Target, a bacterial acylphosphatase: MQHVHLLVKGRVQGVGFRFSAQQKAKEFNITGWVRNRNDGSVEIEAEGQDEDMTSFIEAIKQGPSPYAKITDVDIDEASTLEGYKAFDIK

Starting nanobody, numbered sequentially along the chain: QVQLVESGGGMVQPGGSLRLSCAASGFALSEYKMSWVRRAPGKGPEWVSTIYKKLPMINYADSVKGRFTISRDNAKNTLYLQMNSLKPEDTALYYCAAKLYREKNYHWGQGTQVTVSS

The predicted pose of the binder on its target:
Amino acid sequence: MQHVHLLVKGRVQGVGFRFSAQQKAKEFNITGWVRNRNDGSVEIEAEGQDEDMTSFIEAIKQGPSPYAKITDVDIDEASTLEGYKAFDIK
Amino acid sequence: QVQLVESGGGMVQPGGSLRLSCAASGFALSEYKMSWVRRAPGKGPEWVSTIYKKLPMINYADSVKGRFTISRDNAKNTLYLQMNSLKPEDTALYYCAAKLYREKNYHWGQGTQVTVSS
Repeated sequence: MQHVHLLVKGRVQGVGFRFSAQQKAKEFNITGWVRNRNDGSVEIEAEGQDEDMTSFIEAIKQGPSPYAKITDVDIDEASTLEGYKAFDIK
Repeated sequence: QVQLVESGGGMVQPGGSLRLSCAASGFALSEYKMSWVRRAPGKGPEWVSTIYKKLPMINYADSVKGRFTISRDNAKNTLYLQMNSLKPEDTALYYCAAKLYREKNYHWGQGTQVTVSS
């Protein structure tokens, strides 16, 4: 079970990214949330099993929306779980 | 108290190899996201590579893919950067860095100089 934070940079706002990230989270049983940041990046909090987390991160890096262009994904790993129950768009 | 000390830098001809080391003390480096960052003369910092605490992926900057390999030895509490096929543009001061979840500041070493010149 892992808890990670992703900061996704590129052309990632206004392209259906948050909805597509939520759909990928459901596919891989990931809980957490996604939100737009004022600097144009998208911020994701994610919790899930180790293998599911790897799959989710790869899906994010590949661009879960066909109109998104990912230039960087900054990933931090937490030591403790927050206990997210669903994957919310904020 | 976190301390990081880089070593293994030096002067090498183009096409050569070097192995950088980053010795950690005051923490177990296996519990941190670890990165190499370099600063060429007159330029800002350039990210080189990252190895994660638990995630299995390893990331490299496009400029070093296939030439550099990041690794760590948890028993020695040491991070490594194997640099092969070195080019003059790899000349820089190389730092290792450690980051905790959502901390704004990295912990940095003092750096080790790599100079690639014929």

Every structure and binding effect described here was predicted by computer, not measured.

## Round 1

Y52L + P56E + Y101W was applied to the starting design, the first parent. In CDR2, Y52 lay against target I75 and E77, and P56 grazed T54. In CDR3, Y101 covered target H5, D76, E77 and A78 and hydrogen-bonded to E45.

The swaps were predicted to impair binding. L52 kept the same partners and E56 found none, while W101 added target H3 but lost the E45 bond. Binder K53, L55 and R102 also shed contacts, so no single swap could be blamed.

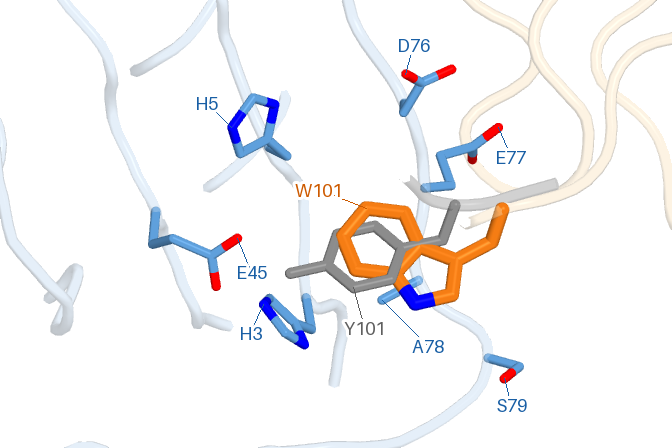
Y101W, with the old side chain gray, the new one orange, and target residues including H5, E45 and E77 blue. Here and below, any dashes link polar atoms that lie close in one sampled model; the text goes by what most predictions agree on, which may be fewer bonds.

## Round 2

M57I + N59D altered CDR2, where M57 rested on target I57 and N59 hydrogen-bonded to target K61, both on a helix.

The modelled interface improved, and this became the parent. Binder I57 kept the hydrophobic contact, and D59 formed a salt bridge with K61. Pairing a carboxylate with that lysine was the likely benefit, although neither swap was tested alone.

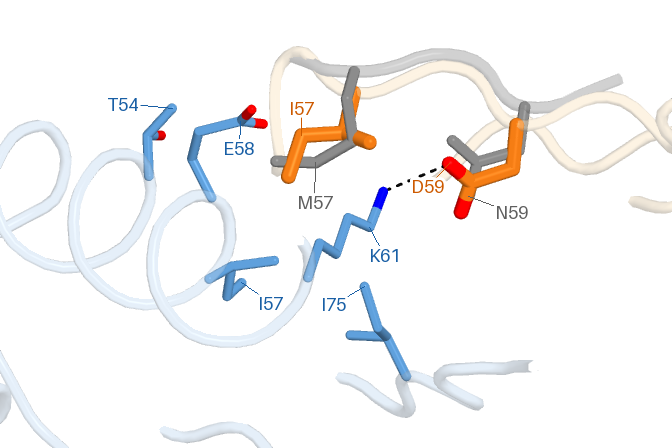
M57I + N59D beside target I57, E58 and K61.

## Round 3

Next came K33Y + Y101W. K33, in CDR1, had formed salt bridges with target D74 and D76 and a hydrogen bond to the I75 backbone. Y101 had touched target H5, E45 and D76 through A78.

The variant came out far behind in the prediction and could not be placed reliably. Removing a positive charge opposite the aspartates was a plausible cause, though the bulkier tryptophan may have contributed.

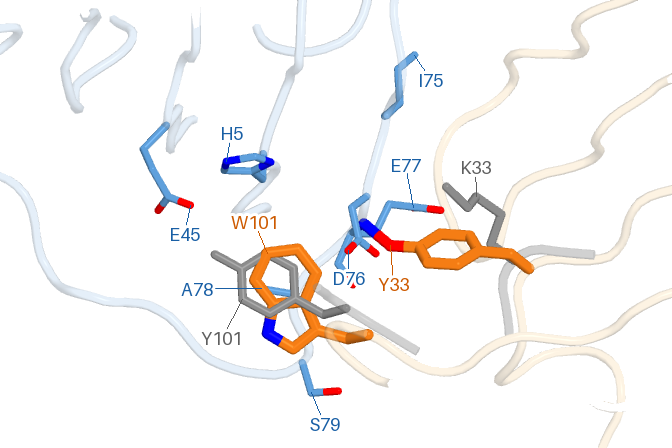
K33Y + Y101W with target H5, E45, I75 and D76.

## Round 4

K33R + Y52S + K99N reached into every CDR. K33 had paired with target D74 and D76, Y52 had covered I75 and E77, and K99 in CDR3 had also paired with D76.

This was computed to be strongly unfavorable. With no dependable pose, new contacts could not be read. Keeping a positive charge at 33 was evidently insufficient alongside the other swaps.

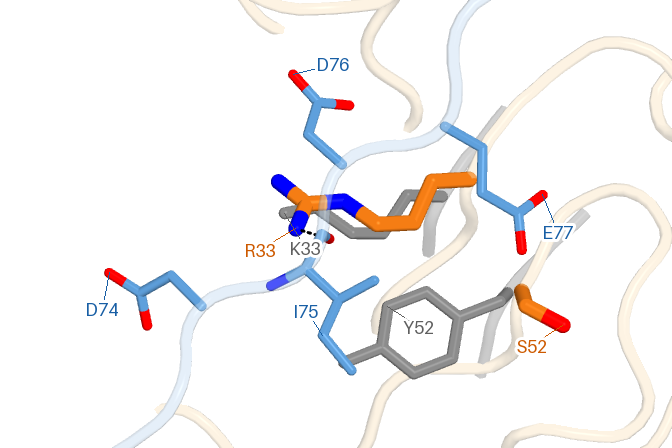
K33R and Y52S near target D74 through E77.

## Round 5

Y52A + Y101F removed the ring lying on target I75 and E77, along with the hydroxyl of the tyrosine bonded to target E45.

The design was predicted to bind worse. A52 only brushed E77, whereas F101 retained its packing and added target H3. Binder L55 traded target I57 for M53. Alanine was probably too small to cover the strand, but the missing hydroxyl could also have mattered.

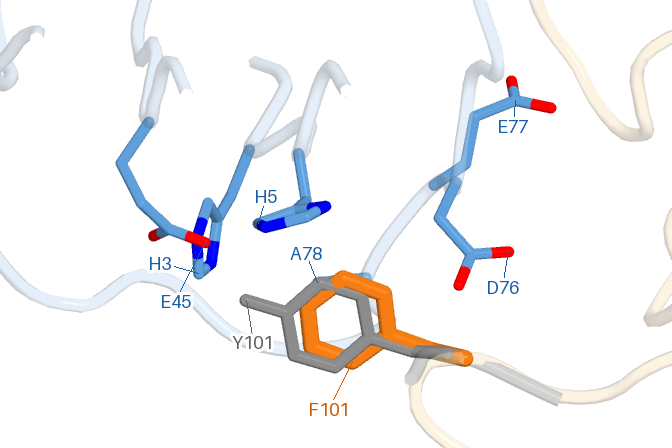
Y101F among target H3, H5, E45 and D76 through A78.

## Round 6

Y52N + L55F changed CDR2. Y52 had leaned on target I75 and E77, while L55 sat against Q2, I57 and E77 and bonded to E77 through its own backbone.

The modelled interface deteriorated sharply, leaving no trustworthy placement. Small, polar asparagine may have given up packing, or the rigid phenylalanine may have crowded the leucine's site.

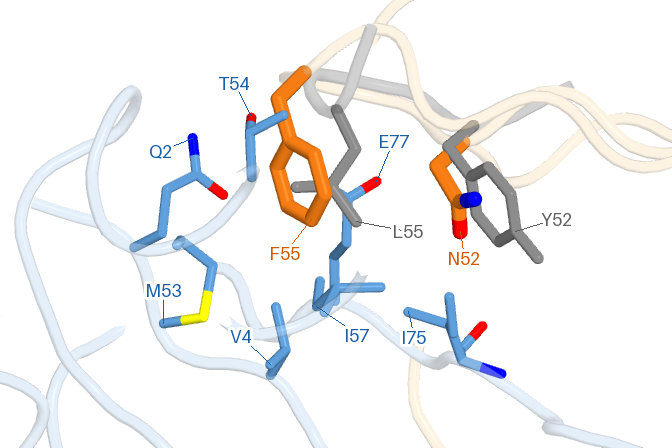
Y52N + L55F with target Q2, I57, I75 and E77.

## Round 7

K33N alone replaced the lysine that engaged target D74, D76 and the I75 backbone.

This swap was predicted to impair binding severely. N33 still hydrogen-bonded to the I75 backbone, but the salt bridges disappeared. The lysine's value therefore seemed to lie largely in its charge, which a neutral hydrogen-bond donor could not replace.

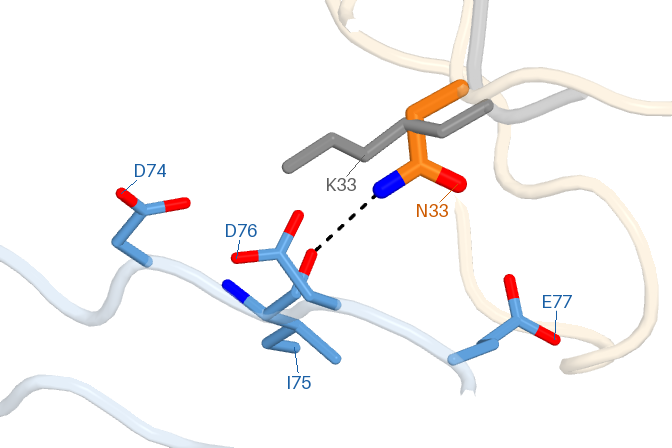
K33N facing target D74, I75 and D76.

## Round 8

The swaps were K54T + Y101R + R102T. K54 in CDR2 had touched target Q2 and E77 and paired with D50. Y101 had covered H5 and D76 through A78, while R102 had contacted H5 and D76 and formed salt bridges with E43 and E45.

The combination came out behind in the prediction. T54 hydrogen-bonded to Q2 and E77, but neither R101 nor T102 held a lasting contact. Disengagement of CDR3 likely outweighed anything gained in CDR2.

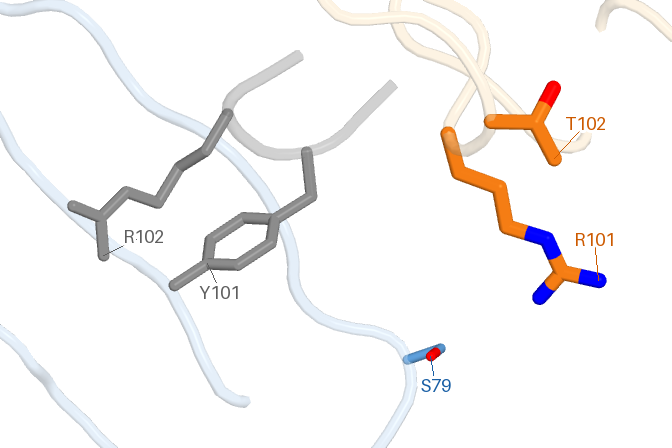
Y101R and R102T near target S79, with the old binder laid onto the new pose.

## Round 9

Y52W + K53D + K54E rewrote a CDR2 stretch gathered around target E77. Y52 had also touched target I75, K53 had bonded to S79, and K54 had paired with D50.

The variant was predicted to bind far worse, and its position was uncertain. Acidic side chains beside E77 and D50 probably caused repulsion, with the larger ring a possible further burden.

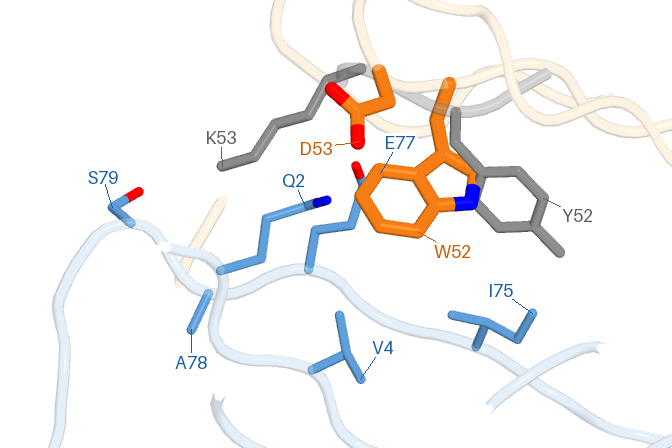
Y52W and K53D near target I75, E77 and S79, with the variant laid onto the parent's pose.

## Round 10

K99H replaced the CDR3 lysine that formed a salt bridge with target D76.

The swap was computed to be favorable and was carried forward. H99 made no stable target contact. Binder R102 gained packing against D76, while Y101 lost its contacts with target H5 and E45. The loop may have settled differently, but the contacts did not clearly explain the gain.

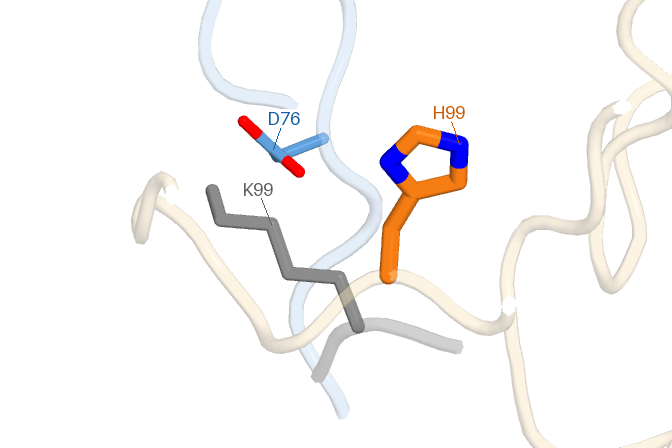
K99H beside target D76.

## Round 11

K33M put an uncharged side chain of similar length where lysine had met target D74, D76 and the I75 backbone.

The modelled interface deteriorated greatly, and no reliable pose emerged. Methionine offered reach without an ammonium group, so, as with K33N, the missing charge was the likely problem.

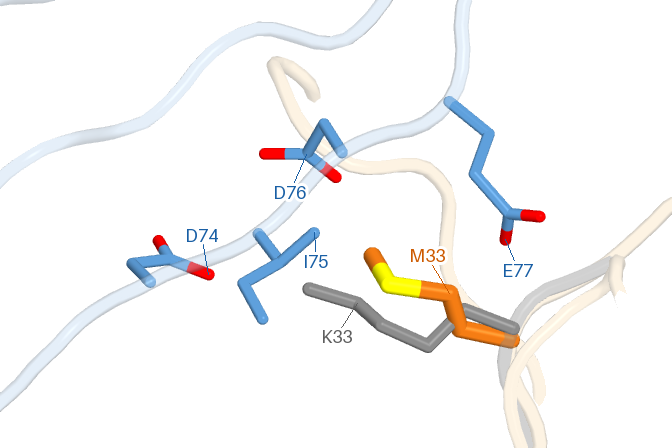
K33M near target D74 through E77, with the variant laid onto the parent's pose.

## Round 12

Y101I exchanged the ring lying along target D76, E77 and A78 for a branched aliphatic side chain.

It was computed to be unfavorable. I101 lost steady contact with the target, and neighboring R102 gave up its E43 salt bridge and its backbone bond to D76. The tyrosine apparently helped hold this part of CDR3 in place.

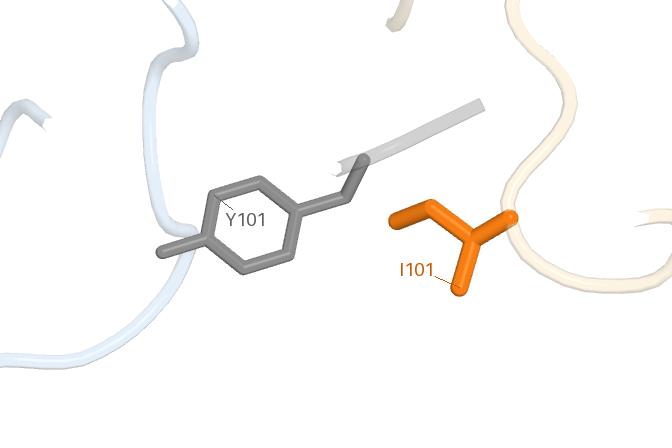
Y101I, with the old binder laid onto the new pose and no target residue near enough to draw.

## Round 13

L55T + D59Q involved the leucine nestled among target Q2, I57 and E77 and the aspartate paired with target K61.

In the prediction, this design came out far behind, without a credible docking position. A smaller hydrophobic surface and the loss of a charge pair could each have contributed.

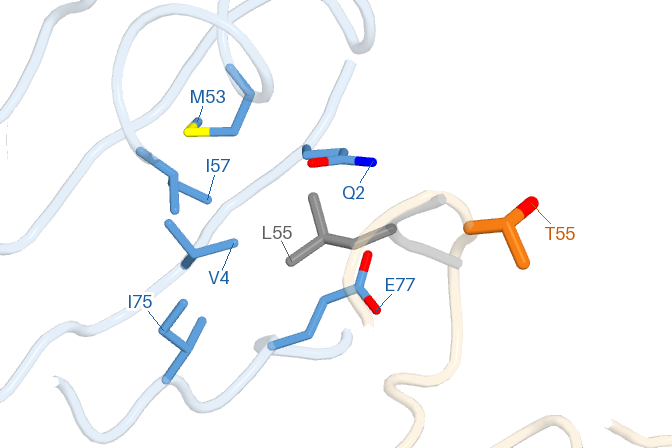
L55T among target Q2, V4, M53, I57 and E77.

## Round 14

K54N replaced a lysine that, in this parent, touched target Q2 and hydrogen-bonded to E77 through its own backbone, with no D50 salt bridge.

Predicted binding was essentially unchanged, and the parent was kept. N54 lost the Q2 contact but preserved the backbone bond, suggesting that the lysine side chain had been adding little.

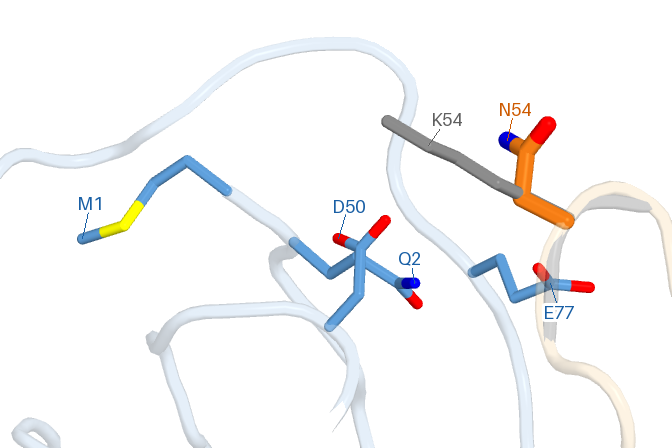
K54N near target Q2, D50 and E77.

## Round 15

K104P changed a CDR3 residue with no persistent target contact.

The variant came out about level in the prediction and was not adopted. P104 also stayed clear of the target, and the loop seemed to tolerate both proline's restricted backbone and the lost charge.

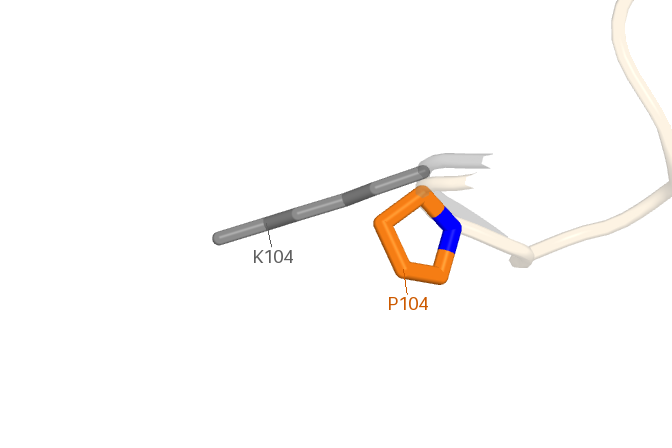
K104P, with no target residue close enough to show.

## Round 16

In A28T + K54R + I58K, only position 54 had been engaging the target, at Q2 and E77. A28 in CDR1 and I58 in CDR2 had no steady partners.

The set was predicted to improve binding and became the parent. R54 kept the lysine's contacts and added a salt bridge to target D50, while T28 and K58 remained unengaged. Arginine's reach may have helped, but lysine also reached D50 in other designs, and the swaps were not separated.

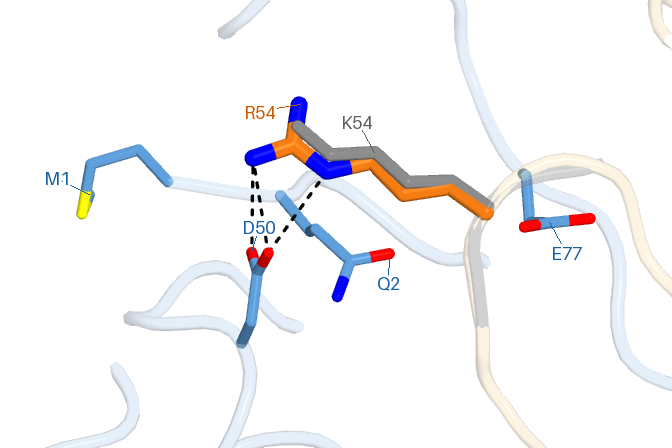
K54R with target M1, Q2, D50 and E77.

## Round 17

R54K + I57M + D59N restored starting residues in CDR2. R54 had paired with target D50, binder I57 had touched target I57, and D59 had paired with target K61.

The reverted design was predicted to bind worse. K54 and M57 kept the same contacts, but N59 merely grazed K61. As in round 2, this pointed to the K61 salt bridge without isolating it.

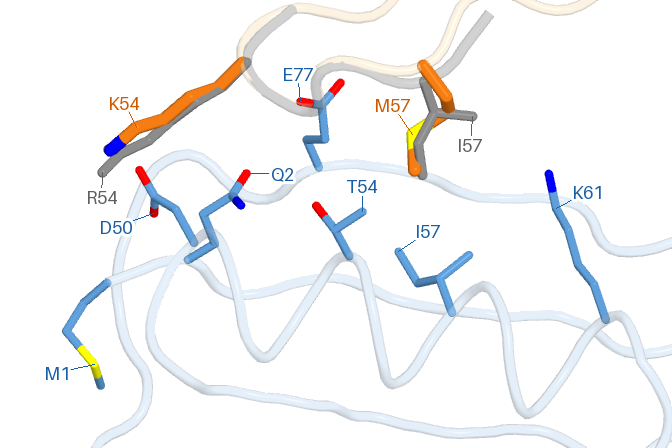
R54K and I57M beside target Q2, D50, I57 and K61.

## Round 18

Y101F removed only the hydroxyl from the ring resting on target D76, E77 and A78.

The modelled interface deteriorated. F101 kept that packing and added target H5, while binder R102 lost its H5 contact and E43 salt bridge. The parent's tyrosine had no E45 bond to lose, so the hydroxyl may have mattered indirectly, by positioning the ring and its neighbor.

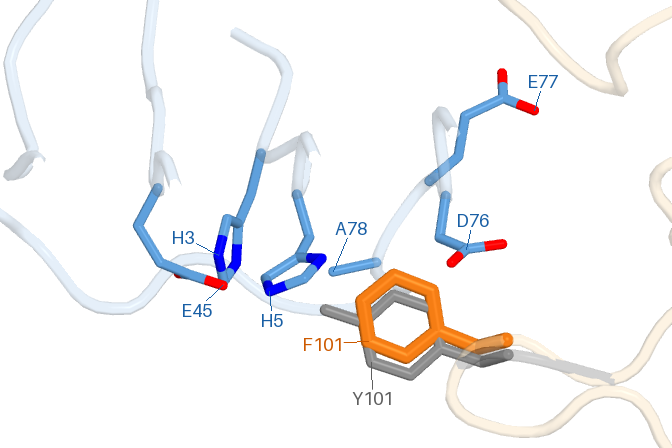
Y101F near target H5, E45 and D76 through A78.

## The resulting design

The best design came from round 16. It carried A28T + K54R + M57I + I58K + N59D + K99H and was predicted to bind far better than the start, with a confidently modelled interface.

Its sequence: QVQLVESGGGMVQPGGSLRLSCAASGFTLSEYKMSWVRRAPGKGPEWVSTIYKRLPIKDYADSVKGRFTISRDNAKNTLYLQMNSLKPEDTALYYCAAHLYREKNYHWGQGTQVTVSS

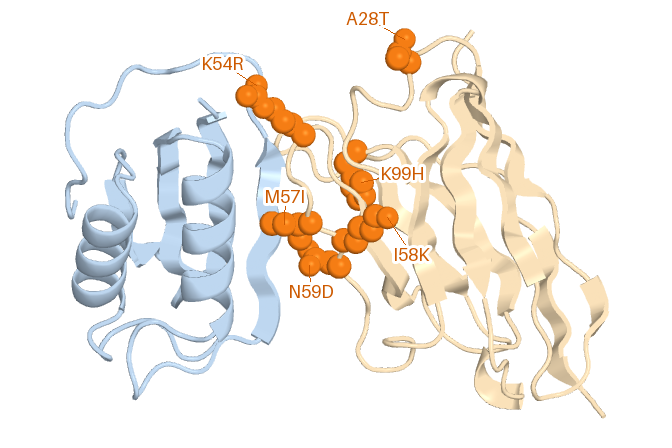
The whole final complex, with the target pale blue, the binder pale orange, and side chains that differ from the start as orange spheres.

## What this target wants

The predictions favored a binder that gripped the target's acidic D74 to E77 strand. The clearest preference was for lysine at binder position 33, facing D74 and D76, where neutral replacements were very costly. Tyrosine was preferred at 101, lying along target D76 through A78, beside an arginine at 102 that reached target E43. Even phenylalanine fell short at 101.

In CDR2, the favored arrangement had Y52 over target I75 and E77, the backbone of residues 53 to 55 bonded to E77, and aliphatic L55 and I57 against target I57. Complementary charges flanked this patch, with R54 at target D50 and D59 at target K61. These preferences rested mostly on combined swaps and were less certain.

The predictions argued against neutralizing position 33 or replacing Y101, and against combinations that replaced Y52 or L55 or put acids at 53 and 54. They tolerated asparagine at 54 and proline at 104, and preferred histidine at 99 to a salt-bridging lysine, so not every charge pair was worth keeping.